Scientist: The starting design is an antibody Fv against a putative methylated DNA-protein cysteine methyltransferase from Gammaproteobacteria.

Target: MNDSQKIYQVLHSIPKGRLCSYGEVAKLAGLPGKARWVGKLLSQLPADSKLPWFRVINAQGKISFPPGSESHSRQLNHLIEEGSADHQGKILWRECRWC

Starting design: VH: QVHLQQSGAELLRPGTSVKMSCKASGYTFTRYTIGWTKQRPGHGLEWIGDIFPLNGVTNYNEKFKGKATLTADKSSSTAYMQFSSLTSEDSAIYYCARNISKPPPGPILAYWGQGTSVTVSS VL: DIILTQDELSNPVTSGESVSISCRSSKSRIDGIPINNLNWFLQRPGQSPQLLIYLISNRASGVSDRFSGSGSGTDFTLEISRVKAEDVGVYYCQQHFGDIYTFGGGTKLEIK

Predicted complex (target, then binder):
């Protein structure tokens, strides 16, 4: 299994309602220090991917897309639906962190 | 030690409902999902659904939507499953289980309660 | 939905023999990416299920090295070497697709 497949397997394993940082995904995939590469691989997924790409945010507990962008809003809506963000858009990072 | 203590055996009549409990101890209840499985004699294990106690978010096996209701009470560290409109097909042992989210990766049901036996008789 | 199919063992097993238990999954990929999330459980008579193997081939803590898992794609195998009386029970494979979990039908191991 190549390195990108290891990352996608970790991604698939993140439970509903939980969150990971890019660095944590890399570490769980056996690739510590590869957070930027995780970000690149997730950006290559189609927008309608069935992998839970939206459960990955930055180490500061924020969505990496610019606030106000369509991508930011799409990801935030997923998090609101799963209860990892509240209705005001606050991400419950400390409470929902899986790793 | 992670421990899941399930409520006692139930003998029920068809058409009624039952609510069984799963009391968790030895860990932070709100940090891990609780899953529920059904085991009929000779029929193996069947996943019913799970709940994340922090926010009450549930997933259900489509077969059990409308049949099972999962809830969690954070103050008592107790998860509940309610079954409605009981039939003889609901006679089974029901397990709760907590997943393991730190090594290995993934939602793996590693800590199981002792089971609640439900018998539905006419 | 994923369907996990487990074959029955033909006969009770003689103590000390090796045995293979199979599991076949109806799904091997999500978005073209291989899924490798198959787990194995043992349920001994009168007991709750016990995790044996996770992610195809990793033994859970405290599990004997007589148990090994293998497979890829849709075909997975649990190998049990030098079968002992304490291995009697039902073996289940388990997988998830997204947030939905499926168990195989189980494979009963009996010793004569």
């Amino acid at each position: 299994m190549n390195d990108s497949q290891k990352i996608y397997q970790v991604l698939h394993s993140i439970p509903k309602g939980r969150l990971c940082s890019y660095g944590e995904v890399a570490k769980l995939a056996g690739l510590p220090g590869k957070a930027r590469w995780v970000g690149k691989l997730l950006s290559q997924l189609p927008a309608d991917s069935k992998l839970p790409w939206f459960r990955v945010i930055n180490a500061q507990g924020k969505i990496s897309f610019p606030p106000g962008s369509e991508s930011h809003s799409r990801q935030l809506n997923h998090l609101i639906e799963e209860g990892s963000a509240d209705h005001q858009g606050k991400i419950l990072w400390r409470e929902c962190r899986w790793c | 030690q992670v421990h899941l203590q399930q409520s006692g055996a139930e003998l029920l009549r068809p058409g009624t409902s039952v609510k069984m409990s799963c009391k968790a101890s030895g860990y932070t209840f709100t940090r891990y999902t609780i899953g529920w499985t059904k085991q009929r004699p000779g029929h193996g294990l069947e996943w019913i659904g799970d709940i994340f106690p922090l926010n009450g978010v549930t997933n259900y096996n489509e077969k059990f939507k409308g049949k099972a209701t999962l809830t969690a009470d954070k103050s008592s560290s107790t998860a509940y499953m309610q079954f409605s409109s009981l039939t003889s097909e609901d006679s089974a042992i029901y397990y709760c289980a907590r997943n393991i989210s730190k090594p290995p990766p993934g939602p793996i049901l590693a800590y199981w309660g002792q089971g609640t036996s439900v018998t539905v008789s006419s | 939905d994923i369907i996990l199919t487990q074959d029955e063992l033909s006969n009770p097993v003689t103590s000390g023999e090796s045995v293979s238990i199979s599991c076949r999954s109806s799904k091997s990929r999500i978005d073209g990416i291989p899924i490798n999330n198959l787990n194995w459980f043992l349920q001994r008579p009168g007991q709750s299920p016990q995790l044996l193997i996770y992610l195809i081939s990793n033994r859970a803590s405290g599990v004997s090295d007589r148990f090994s898992g293998s497979g890829s794609g849709t075909d997975f195998t649990l190998e049990i070497s030098r079968v002992k009386a304490e291995d009697v029970g039902v073996y289940y494979c388990q997988q998830h697709f997204g947030d939905i979990y499926t168990f195989g039908g189980g494979t009963k191991l009996e010793i004569k």

How does it sit?

Colleague: The structures and binding changes here are all predictions, not measurements. HC and LC mark the binder's heavy and light chains, each numbered sequentially; unmarked residues are the target's. CDR-L1 lies along the helix bearing Gln9 and His12, with LC Ile30 and LC Asp31 reaching the Ser49–Leu51 loop. CDR-H2 covers Lys16–Arg18 and Glu82, HC Pro107 rests on Ser13 and Pro15, and LC Asp99 forms a salt bridge with Arg55.

Scientist: Does HC Val57→Ile + HC Ser101→Ala do anything to binding?

Colleague: Yes, it's predicted to weaken it. The larger HC Ile57 keeps Lys16 and Glu82 and adds Gly83, while HC Ala101 gives up a faint touch on Trp98. Farther off, LC Ile30 slips from Lys50 and Leu51, and LC Asp31 loses its hydrogen bond to Ser49. That may be the cost, but neither substitution can be singled out.

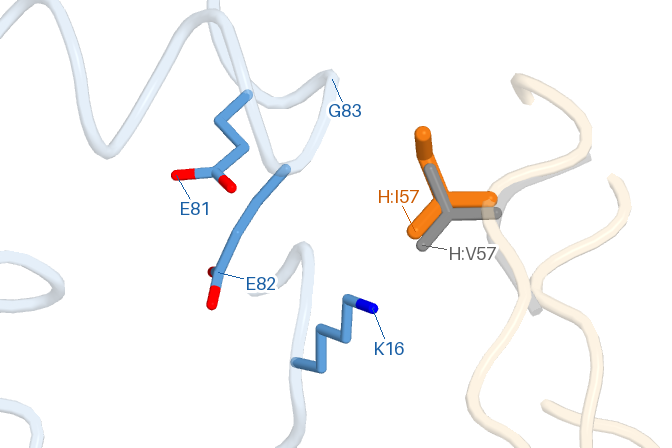
HC Val57→Ile near Lys16, Glu82 and Gly83, with the old side chain gray, the new one orange and target residues blue. In every panel, a dashed line is a polar contact in that particular model; the text counts only contacts that most of the models share.

Scientist: Tell me plainly whether LC Ile30→Ser + LC Asn36→Leu helps or harms.

Colleague: Harms, by prediction. LC Leu36 trades a backbone hydrogen bond to Gln9 for packing against Met1 and Gln9. LC Ser30 holds nothing steadily, whereas isoleucine lay against His12, Lys50 and Leu51. Serine is probably too small and polar to fill that space.

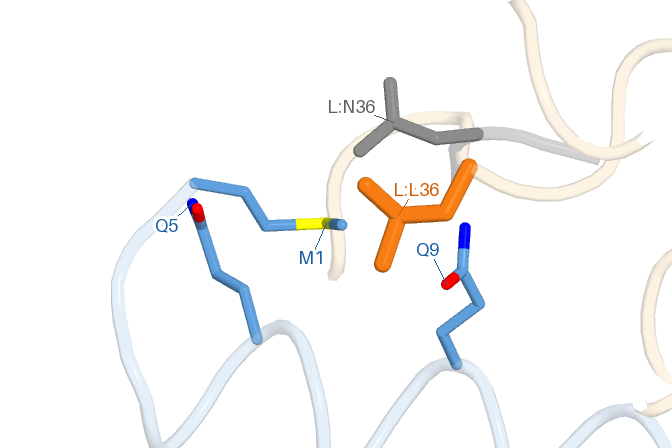
LC Asn36→Leu with Met1, Gln5 and Gln9.

Scientist: True or false: compared with the parent, the best design so far, LC Asp31→Glu + LC Gly98→Leu changes binding very little.

Colleague: True, as modelled. The longer acid keeps the hydrogen bonds to Ser49 and the Lys50 backbone. LC Leu98 loses glycine's backbone bond to His12 and takes over Lys50 and Leu51 from LC Ile30, which looks like an even exchange. The parent stays.

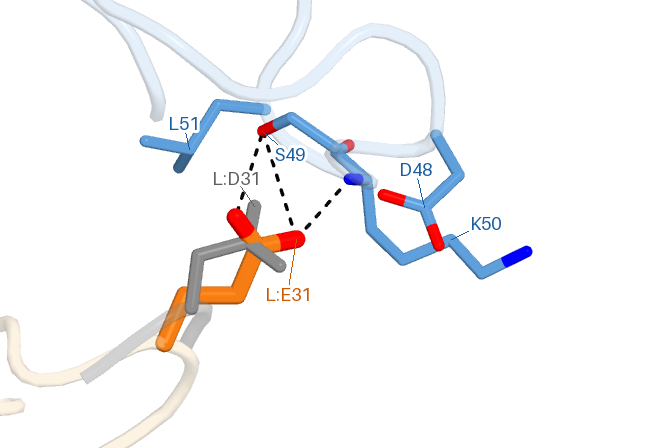
LC Asp31→Glu beside Ser49, Lys50 and Leu51.

Scientist: True or false: HC Tyr32→Phe would boost affinity.

Colleague: False; predicted affinity drops sharply. The tyrosine only grazes Arg18, and phenylalanine has no lasting contact. Yet the pose shifts, pulling HC Pro107 off Ser13 and LC Ile30 off Lys50 and Leu51. The local contacts don't explain why removing a hydroxyl does so much.

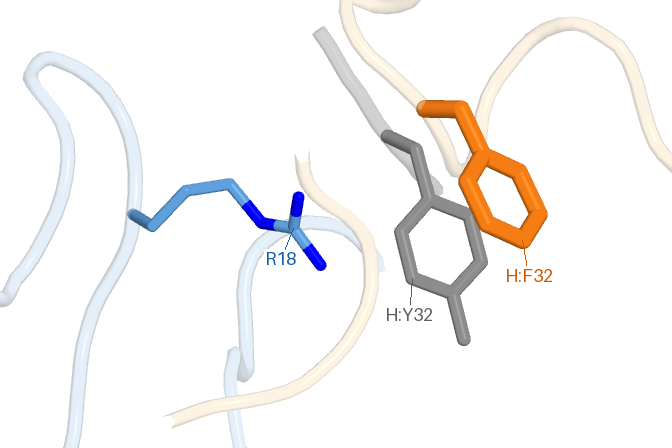
HC Tyr32→Phe next to Arg18.

Scientist: Does HC Pro105→Leu + LC Asp99→Trp affect binding at all?

Colleague: Yes, it greatly weakens modelled binding. HC Leu105 loses proline's slight contact with Ser13. LC Trp99 leans on Pro15 but cannot replace the salt bridge to Arg55, and the binder shifts, loosening CDR-H2 from Lys16 and Gly83. I suspect the missing charge, though losing proline could also reshape CDR-H3.

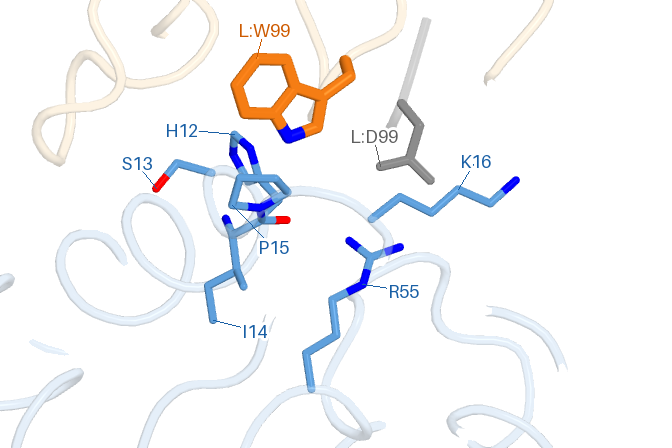
LC Asp99→Trp near Pro15, Lys16 and Arg55.

Scientist: Does LC Asn36→Val help or harm?

Colleague: It helps in the prediction, and this variant becomes the parent. Valine packs against Met1 and Gln9 in place of the backbone bond to Gln9, and LC Phe97 picks up Lys50. A nonpolar side chain seems to suit this spot. Leucine made the same local contacts, which points to LC Ser30 as that earlier variant's likelier problem.

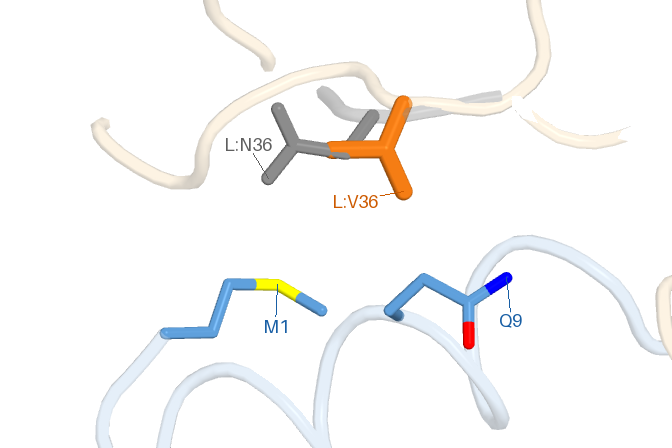
LC Asn36→Val with Met1 and Gln9.

Scientist: True or false: HC Val57→Leu + LC Asp99→Asn changes binding very little.

Colleague: False; predicted binding deteriorates badly. No reliable pose emerges, so I can't describe new contacts. In the parent, HC Val57 touches Glu82 and LC Asp99 pairs with Arg55. Asparagine keeps aspartate's size without its charge, again suggesting that the salt bridge matters, although the leucine may contribute.

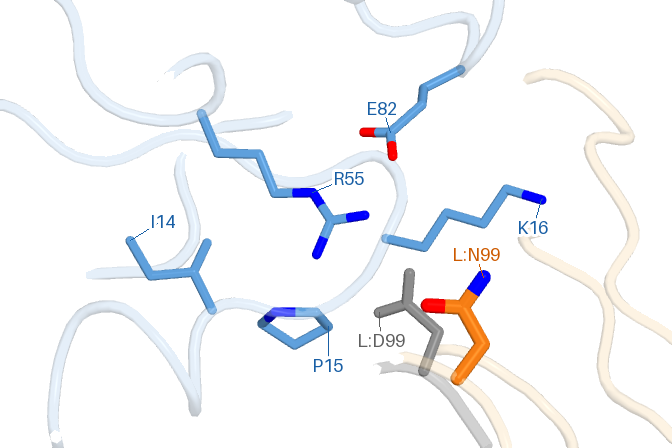
LC Asp99→Asn, laid onto the parent's pose, near Lys16, Arg55 and Glu82.

Scientist: True or false: LC Gly98→Pro + LC Asp99→Thr would raise affinity.

Colleague: False; computed affinity falls a long way, again without a trustworthy pose. LC Gly98 had a backbone bond to His12, and proline restricts the backbone and lacks an amide hydrogen. Threonine cannot form the salt bridge to Arg55. Either could be responsible, but every variant lacking that acid has fared very poorly.

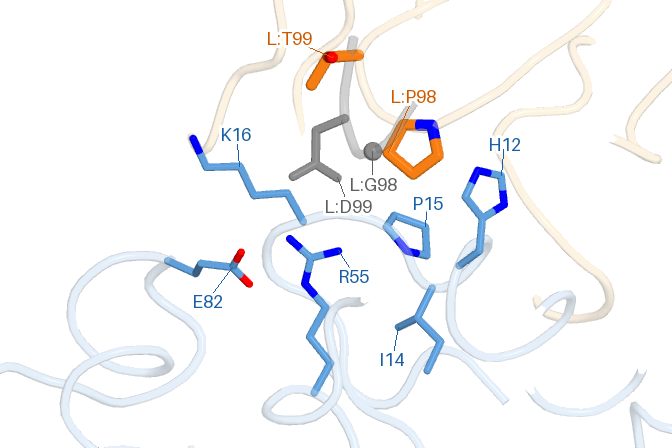
LC Gly98→Pro + LC Asp99→Thr near His12, Lys16 and Arg55.

Scientist: Does LC Asp31→Tyr + LC Leu55→Met do anything?

Colleague: Yes, binding is expected to weaken. LC Met55 brushes Gln9 just as leucine did. LC Tyr31 lies against His12, Lys50 and Leu51, but loses the hydrogen bonds to Ser49 and the loop backbone, while LC Ile30 loses Lys50 and Leu51. Since glutamate kept such bonds in a neutral variant, this loop probably prefers an acid to a bulky ring.

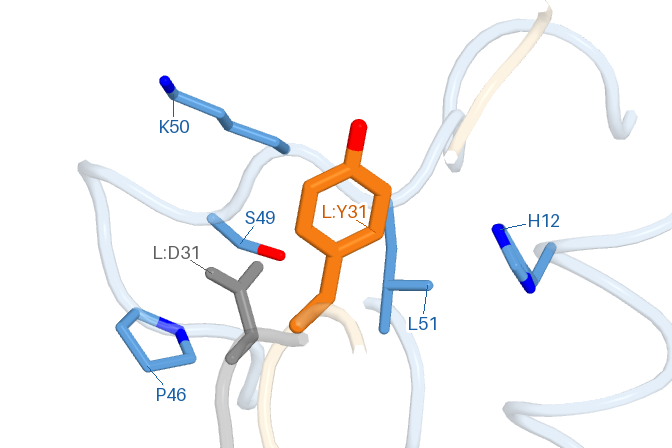
LC Asp31→Tyr beside His12, Ser49, Lys50 and Leu51.

Scientist: Plainly, does HC Tyr32→Leu + LC Gly98→Ser help or harm?

Colleague: Neither, really, in the model, so the parent stands. HC Leu32 grazes Arg18 as tyrosine did. LC Ser98 swaps the backbone bond to His12 for light contact with His12 and Lys50, and LC Val36 gains a backbone bond to Gln9. Leucine has no hydroxyl either, so the phenylalanine result can't simply mean that group is essential.

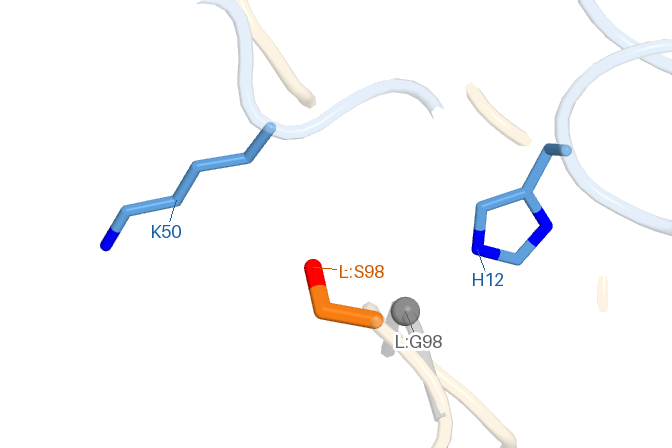
LC Gly98→Ser near His12 and Lys50.

Scientist: True or false: HC Pro103→Trp leaves binding much as it is.

Colleague: False; modelled binding deteriorates. Proline sits against Leu28 and Trp98, whereas the much larger tryptophan keeps only Leu28. HC Pro105 gains Ser13 and Trp98, but HC Pro107 leaves Ser13 and HC Phe52 leaves Gly17. The compact, rigid proline may be holding CDR-H3 in shape.

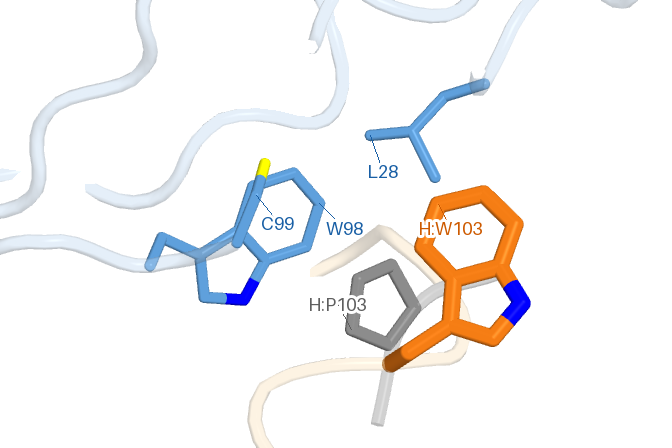
HC Pro103→Trp with Leu28, Trp98 and Cys99.

Scientist: True or false: HC Pro104→Ile + HC Pro107→Arg would boost affinity.

Colleague: True, predicted affinity goes up, and both substitutions pass into the new parent. HC Pro104 had no stable contact; isoleucine just reaches Leu28 and Trp98, which HC Pro103 releases. Where proline merely touched Ser13, HC Arg107 also covers Pro15 and hydrogen-bonds to the Ser13 and Ile14 backbone. Exposed carbonyls at a helix end suit a positive donor, perhaps outweighing repulsion from nearby Arg55, though the pair shares the credit.

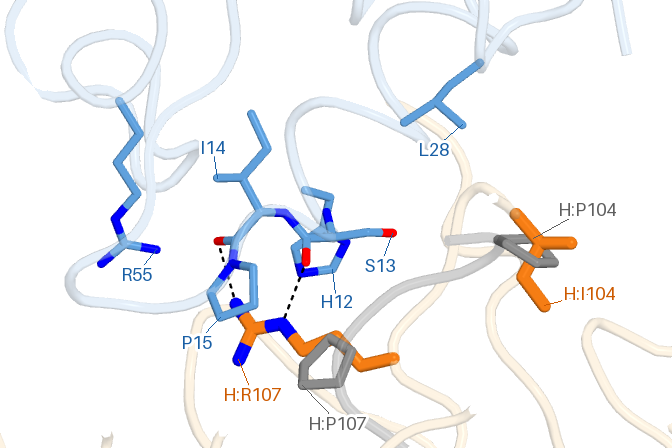
HC Pro104→Ile + HC Pro107→Arg near Ser13, Ile14, Pro15, Leu28 and Arg55.

Scientist: Does LC Ile30→His + LC Leu55→His change binding?

Colleague: Yes, the prediction is weaker binding. LC His30 keeps His12, Lys50 and Leu51 and even adds a hydrogen bond to the Lys50 backbone, while LC His55 loses a marginal contact with Gln9. On the other chain, HC Phe52 lets go of Gly17, and HC Asn55 of the Glu82 backbone. Burying a more polar side chain may carry a cost, but the contacts don't settle it.

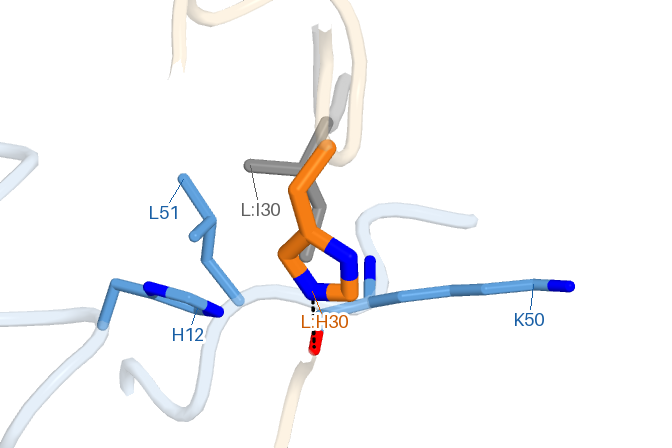
LC Ile30→His with His12, Lys50 and Leu51.

Scientist: Tell me whether HC Asn99→Glu + HC Ile108→Thr helps or harms.

Colleague: Helps, as computed, and this is now the parent. Neither old residue had a steady hold on the target, nor does HC Thr108, but HC Glu99 forms a salt bridge with Arg18. HC Pro103 settles against Trp98 and Cys99, and HC Gly106 bonds to Ser13 through its backbone, although LC Val36 loses its packing. The charge pair is the likeliest cause, but threonine could be helping the loop indirectly.

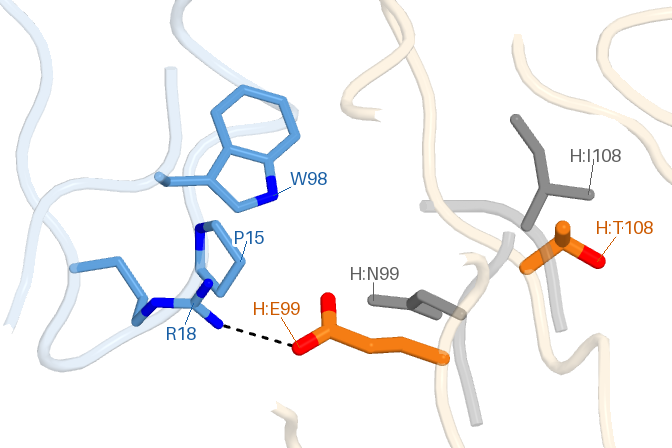
HC Asn99→Glu + HC Ile108→Thr near Pro15, Arg18 and Trp98.

Scientist: True or false: HC Arg107→Lys changes binding very little.

Colleague: True, by prediction, so arginine stays. Lysine still touches Ser13 and sits near Arg55, but drops Pro15 and the hydrogen bonds to Ser13 and Ile14. New bonds from HC Thr33 to Arg18 and from the HC Pro105 backbone to Ser13 may compensate. Arginine's particular bonds therefore seem dispensable, and length or positive charge may matter more.

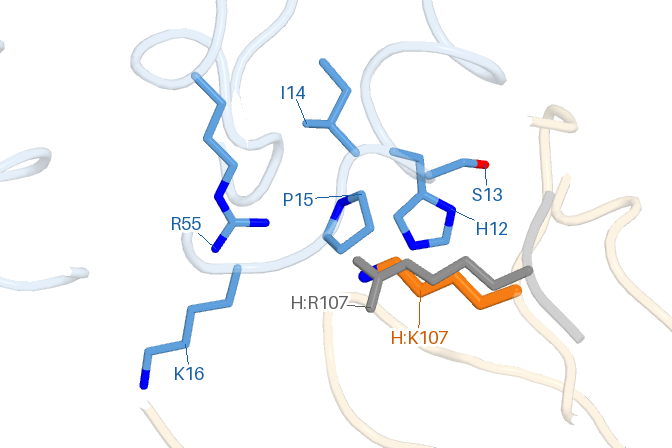
HC Arg107→Lys near Ser13, Ile14, Pro15 and Arg55.

Scientist: Which design comes out best overall?

Colleague: The one carrying LC Asn36→Val + HC Pro104→Ile + HC Pro107→Arg + HC Asn99→Glu + HC Ile108→Thr. It is predicted to bind far better than the start, with a confidently modelled interface.

Final design: VH: QVHLQQSGAELLRPGTSVKMSCKASGYTFTRYTIGWTKQRPGHGLEWIGDIFPLNGVTNYNEKFKGKATLTADKSSSTAYMQFSSLTSEDSAIYYCAREISKPIPGRTLAYWGQGTSVTVSS VL: DIILTQDELSNPVTSGESVSISCRSSKSRIDGIPIVNLNWFLQRPGQSPQLLIYLISNRASGVSDRFSGSGSGTDFTLEISRVKAEDVGVYYCQQHFGDIYTFGGGTKLEIK

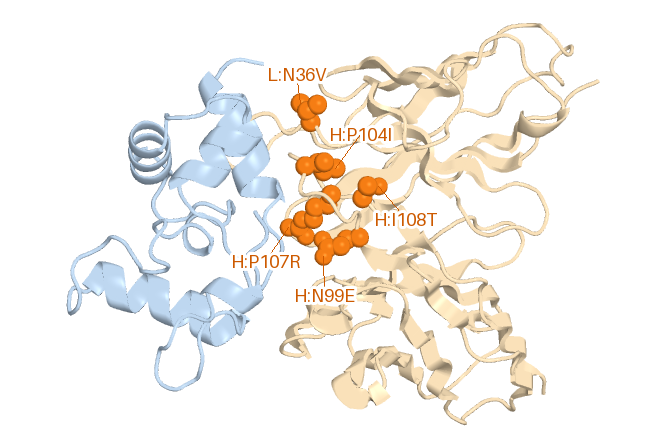
The whole final complex, with the target pale blue, the binder pale orange and side chains that differ from the start as orange spheres.

Scientist: So what does this target want from a binder?

Colleague: The predictions favor acids facing its arginines, LC Asp99 at Arg55 and HC Glu99 at Arg18, and an acid at LC 31 to hydrogen-bond with the Ser49–Lys50 loop. They favor isoleucine at LC 30 against His12, Lys50 and Leu51, valine at LC 36 beside Gln9, proline at HC 103 against Trp98, and a long, positive side chain at HC 107 by Ser13. CDR-H2, including HC Val57, keeps its original hold around Lys16 and Glu82.

They disfavor phenylalanine at HC 32 and tryptophan at HC 103. With less certainty, because these came in pairs, they also argue against removing the charge at LC 99, a polar residue at LC 30, a bulky ring at LC 31 and proline at LC 98.